# Antibody variants against a Runella amidase domain-containing protein

Target, an amidase domain-containing protein from Runella: MVVVLQQSTTIKFSQKDLKEVHINYPDAWQMRQQNDPRIKGVVYNLVRRGIATEVNINELQAGDIVQFWNESWGHCGIAKGANYPKRLLWLYSSMPSTNFSLRSFPFPDEFYACRIKKQFLK

Starting Fv, with heavy (HC) and light (LC) chains each numbered sequentially: VH: EVKLVESGEGLVKPGGSLKLSCAASGFDFSFRSMSWVRQTPEKRLDWVAYINAQGKLIYYADTVKGRFTISRDNARNTLYLQMSSLKSEDTAMYYCTRIRKVEFNEFLDVWGTGTTVTVSS VL: DIVMTQSQKFMSTSVGDRVSVTCKASQNIDDHLAWYQQKSGQSPKVVIYSASTRYSGVPDRFTGSGSGTDFTLTISNVQSEDLAEYFCHQGGPSLSTFGGGTKLEIK

Nothing here was measured; all structures and effects on binding are predictions.

## Variant 1

F to M at HC position 104, with S to A at LC position 94, appeared detrimental to predicted binding. In CDR-H3, F104 had packed against target M95, R103 and F105, whereas methionine kept only R103. LC position 94 skimmed the target either way, so losing the broad aromatic ring was the likelier cause.

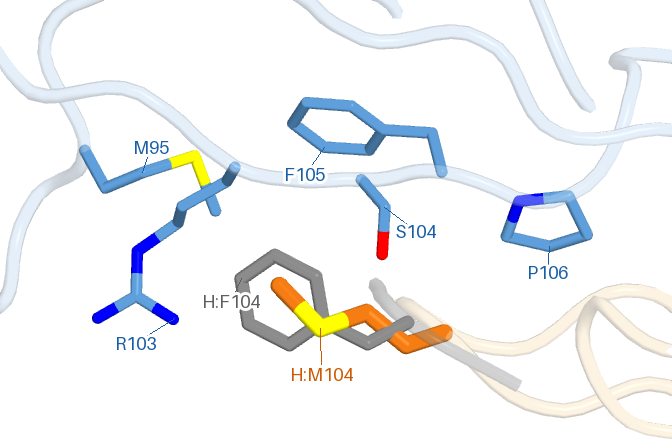
HC F104M near target M95, R103 and F105, with the old side chain gray, the new one orange and target residues blue. In every panel, a dashed line is a polar contact in that particular model; the text goes by what most predictions agree on, which may be fewer bonds.

## Variant 2

Owing to N to I at HC position 52 and K to Y at HC position 101, the modelled complex weakened sharply. No reliable pose emerged. N52 had only grazed the target, but K101 had lain against target N70, F107, P108 and D109, where a rigid ring may not have fitted.

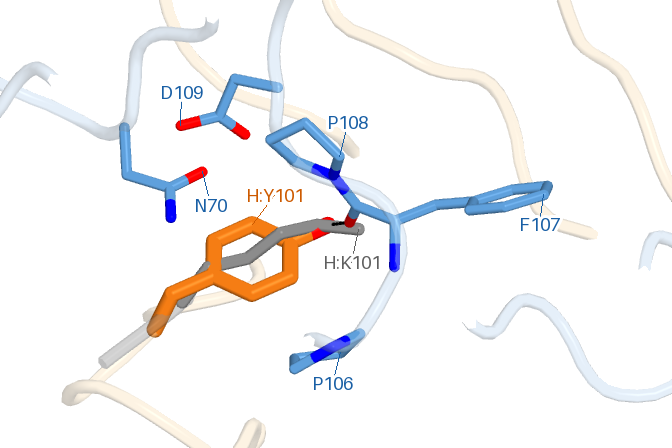
HC K101Y beside target N70, F107, P108 and D109.

## Variant 3

Two HC changes were made: A to E at position 53 and V to I at position 102. Predicted binding declined steeply, leaving no trustworthy pose. A53 in CDR-H2 had nestled against target D109, sharing a backbone hydrogen bond, so glutamate plausibly brought crowding and charge repulsion. V102 had merely brushed target W73.

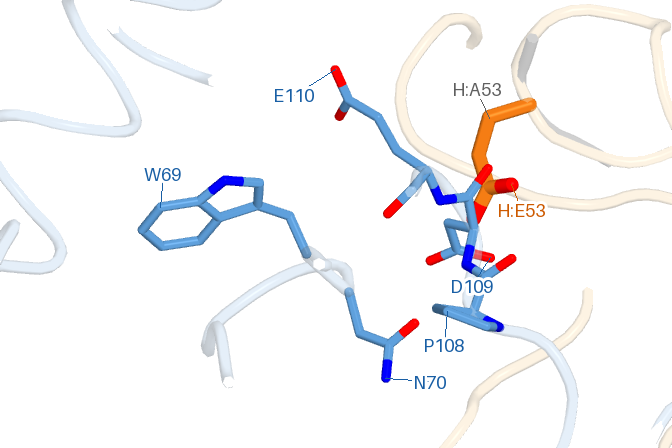
HC A53E, overlaid on the baseline pose, near target P108, D109 and E110.

## Variant 4

F to Q at HC position 31, with N to L at HC position 52, appeared inconsequential for predicted binding. Q31 gave up phenylalanine's packing on target W29 but hydrogen-bonded to target R32, while L52 made only glancing contacts. HC A53 and Q54 lost hydrogen bonds, perhaps offset by new polar links from HC Y50 and K101. The baseline was retained.

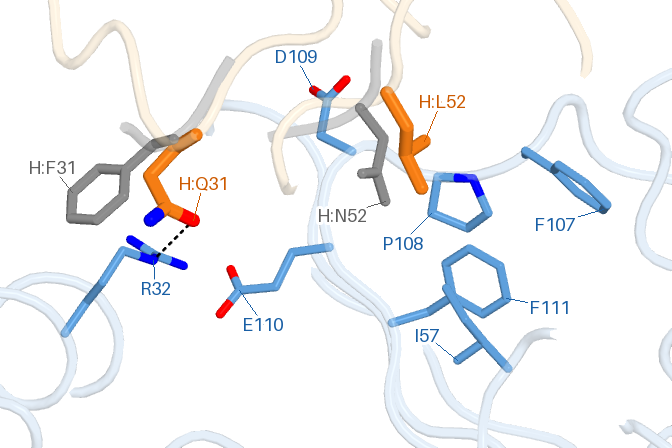
HC F31Q and N52L with target R32, P108 and D109.

## Variant 5

With R to K at HC position 32 and G to L at LC position 92, the modelled complex held about as before. K32 added a salt bridge to arginine's packing on target E71, and L92 reached target L88 and P106, which glycine had not. HC K101 lost its hydrogen bond to target W73. The extra contacts brought no net benefit, and neither change was kept.

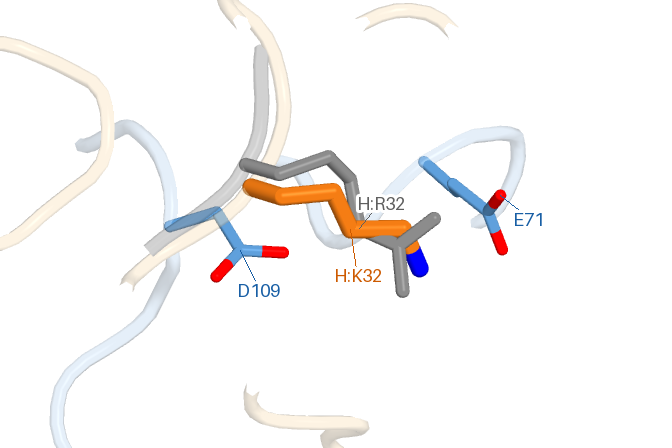
HC R32K near target E71 and D109.

## Variant 6

The HC received F to D at position 31 and K to H at position 101. The predicted outcome was a severe decline, without a credible pose. Aspartate removed the ring that had rested on target W29 and R32, although glutamine had been tolerated there. That pointed tentatively to histidine, another ring in the lysine's site.

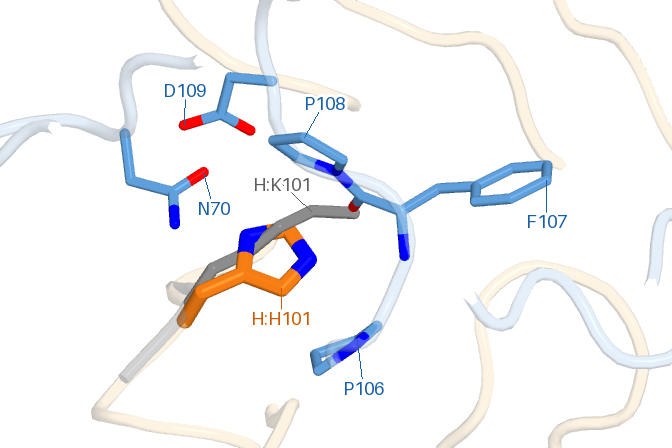
HC K101H, overlaid on the baseline pose, beside target N70, P108 and D109.

## Variant 7

S to N at HC position 33, with F to Y at HC position 104, appeared highly detrimental to predicted binding. The pose became uncertain. S33 in CDR-H1 had hydrogen-bonded to target D109 through both backbone and side chain, a geometry asparagine might disrupt. Tyrosine also added a hydroxyl near the largely nonpolar target M95 and F105, so either could have been responsible.

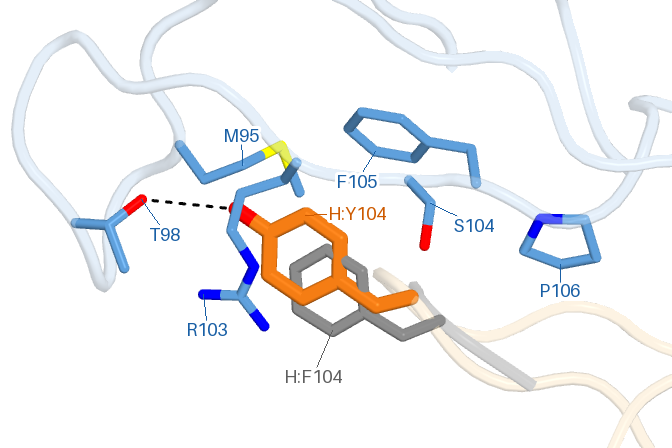
HC F104Y near target M95, R103 and F105.

## Variant 8

Owing to S to V at HC position 33 and K to W at HC position 56, the modelled complex weakened greatly. It had no dependable pose. Valine lacked the hydroxyl that had bonded to target D109, and tryptophan put considerable bulk where lysine had leaned on target I57.

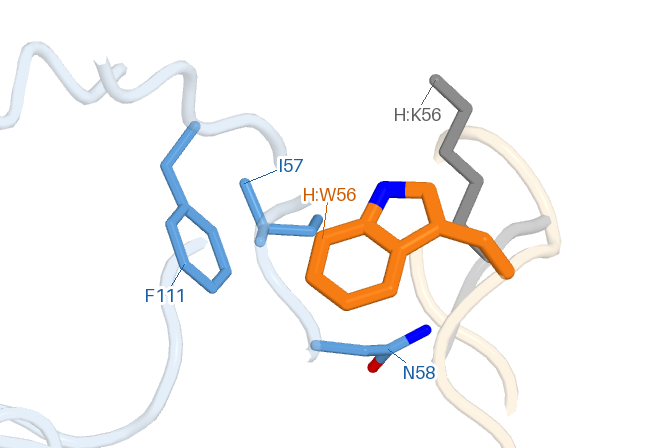
HC K56W, overlaid on the baseline pose, near target I57, N58 and F111.

## Variant 9

Two HC changes were made: N to S at position 52 and V to S at position 102. Predicted binding fell steeply. Both positions touched the target only lightly, before and after. HC Q54 lost target E110 and F111, but that had also happened in variant 4 without penalty, so the contacts left the drop largely unexplained.

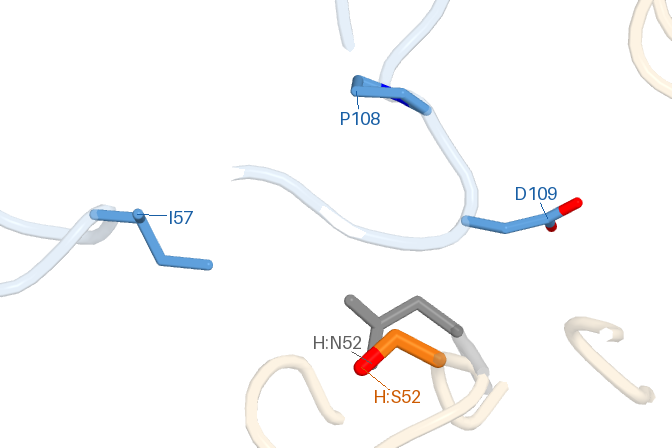
HC N52S near target P108 and D109.

## Variant 10

K to I at HC position 101, with V to T at HC position 102, appeared beneficial to predicted binding. Isoleucine lost lysine's hydrogen bonds to target W73 and F107 but kept packing on N70, P108 and D109 and added P106. A compact hydrophobic side chain plausibly suited those prolines. T102 remained peripheral, while HC E103 gained a salt bridge and backbone hydrogen bond to target R103. Neither change was tested alone, and both entered the baseline.

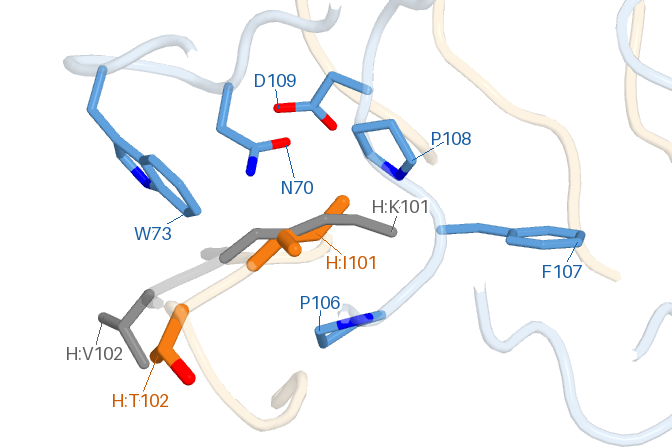
HC K101I and V102T with target N70, W73, P106 and P108.

## Variant 11

Owing to S to N at HC position 33 and I to Y at HC position 101, the modelled complex weakened drastically. No convincing pose remained. The changes replaced the serine bonded to target D109 and the isoleucine against target P106 and P108. Each had featured in an earlier collapse, suggesting limited room at one or both sites.

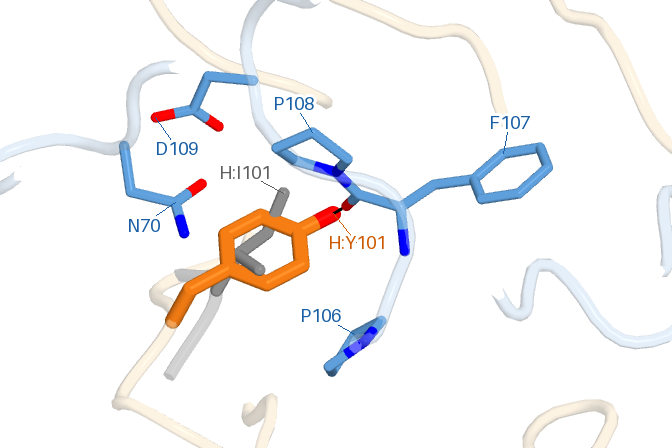
HC I101Y beside target N70, P106, P108 and D109.

## Variant 12

The HC received K to R at position 56 and E to F at position 106. The outcome for predicted binding was a decline. Arginine left target I57 for faint contacts nearby. Phenylalanine gave up glutamate's salt bridge with target R87 and found no stable partner, and HC Y50 also lost R87. A new salt bridge from HC R100 to target E71 apparently could not compensate.

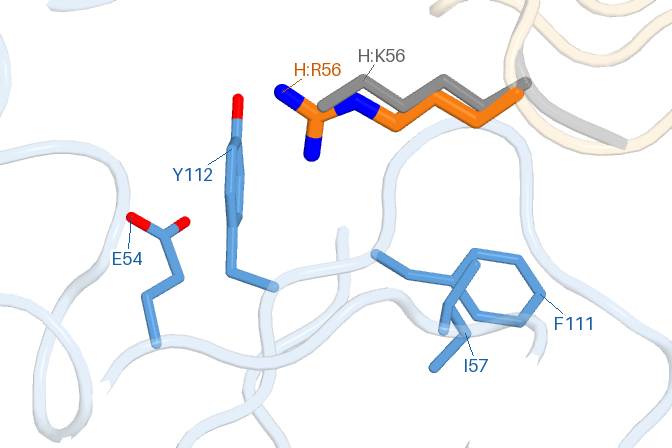
HC K56R near target I57, F111 and Y112.

## Variant 13

F to M at HC position 31, with R to H at HC position 100, appeared detrimental to predicted binding. Methionine packed on target W29 and R32, where phenylalanine had by then held only R32. Histidine hydrogen-bonded to target E71, which arginine had just grazed. These apparent gains did not explain the decline.

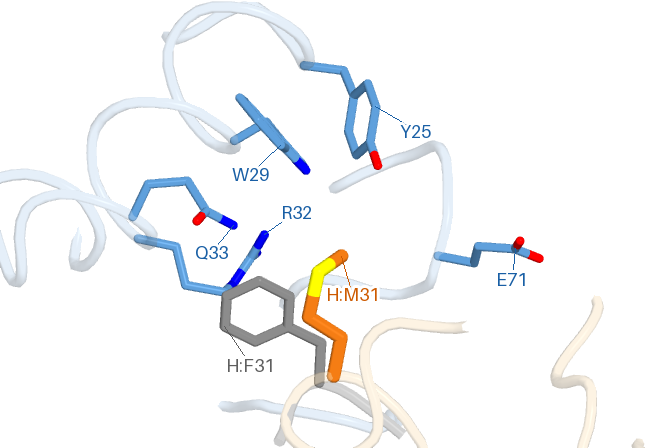
HC F31M near target W29, R32 and Q33.

## Variant 14

Owing to S to R at HC position 33 and R to Y at HC position 100, the modelled complex weakened markedly, losing any reliable pose. R100 had made little contact with target E71. Arginine at position 33 complemented target D109 in charge, but was probably too long to reproduce serine's close hydrogen bonds.

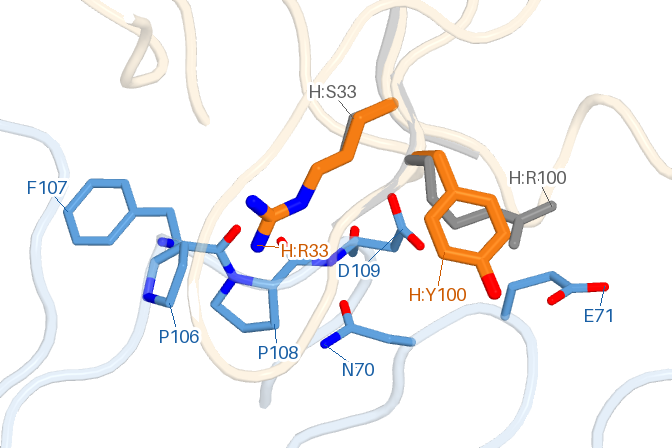
HC S33R and R100Y, overlaid on the baseline pose, near target E71 and D109.

## Variant 15

Two HC changes were made: S to T at position 33 and K to N at position 56. Predicted binding improved, and both joined the baseline. Threonine preserved both hydrogen bonds to target D109; it resembles valine in shape, so the contrast with variant 8 suggested that the hydroxyl mattered. N56 still packed on target I57 and added a backbone hydrogen bond to target N58. The credit could not be divided between them.

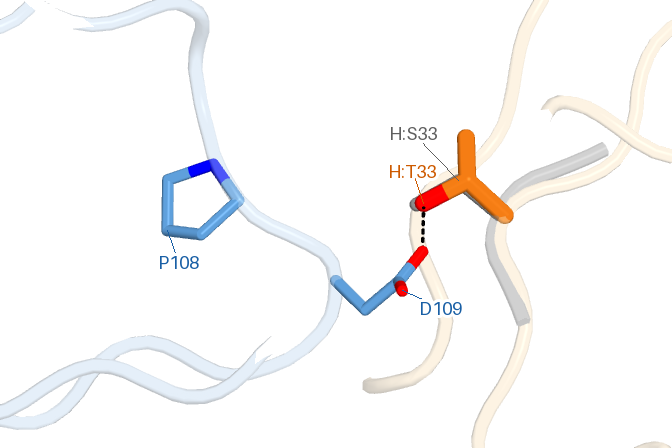
HC S33T beside target P108 and D109.

## Variant 16

E to P at HC position 103, with P to D at LC position 93, appeared detrimental to predicted binding. Lacking glutamate's charge and backbone NH, proline lost the salt bridge and hydrogen bond to target R103, along with packing on M95, and kept only W73. In CDR-L3, aspartate gave up proline's packing on target R87. Both losses plausibly contributed.

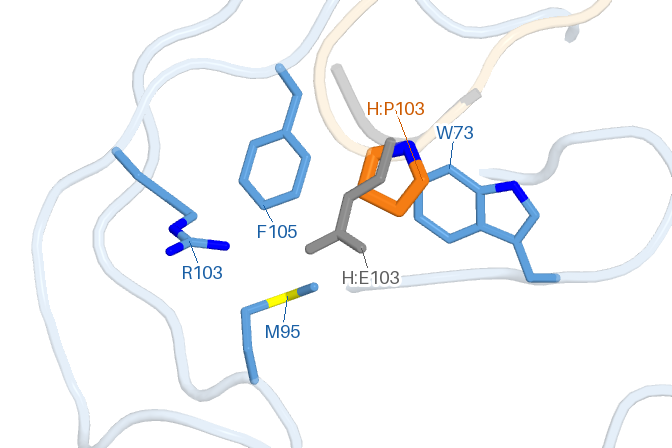
HC E103P near target W73, M95 and R103.

## The resulting design and the target's preferences

Variant 15 was the best overall, carrying HC S33T, K56N, K101I and V102T. Its predicted binding was far better than the starting design's, with a confidently modelled interface.

Final sequence: VH: EVKLVESGEGLVKPGGSLKLSCAASGFDFSFRTMSWVRQTPEKRLDWVAYINAQGNLIYYADTVKGRFTISRDNARNTLYLQMSSLKSEDTAMYYCTRIRITEFNEFLDVWGTGTTVTVSS VL: DIVMTQSQKFMSTSVGDRVSVTCKASQNIDDHLAWYQQKSGQSPKVVIYSASTRYSGVPDRFTGSGSGTDFTLTISNVQSEDLAEYFCHQGGPSLSTFGGGTKLEIK

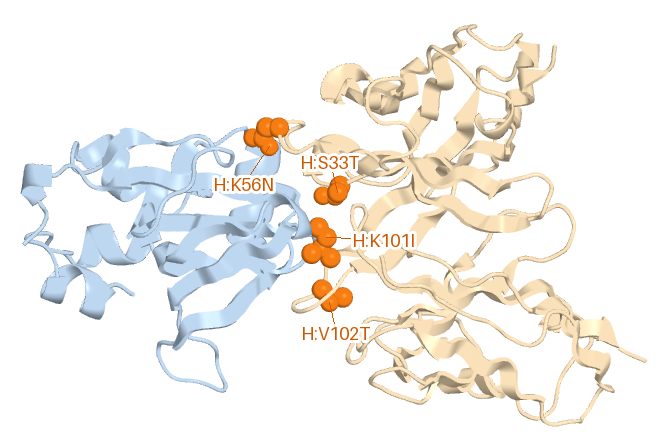
The whole final complex, with the target pale blue, the binder pale orange and changed side chains as orange spheres.

The predictions favored a close fit around target D109 and the neighboring prolines: a small hydroxyl residue at HC 33, alanine at HC 53 and a compact aliphatic side chain at HC 101. They also favored acids at HC 103 and 106, paired with target R103 and R87, and phenylalanine at HC 104. Asparagine at HC 56 suited target I57 and N58, while HC Y50, HC Y59 and LC P93 packed around target R87.

Since all changes came in pairs, the cautions remained inferences. The models argued against rings at HC 101, larger or hydroxyl-free residues at HC 33, glutamate at HC 53, bulk at HC 56 and removing either CDR-H3 acid. Extra contacts around target W29 and E71 were not enough to improve predicted binding.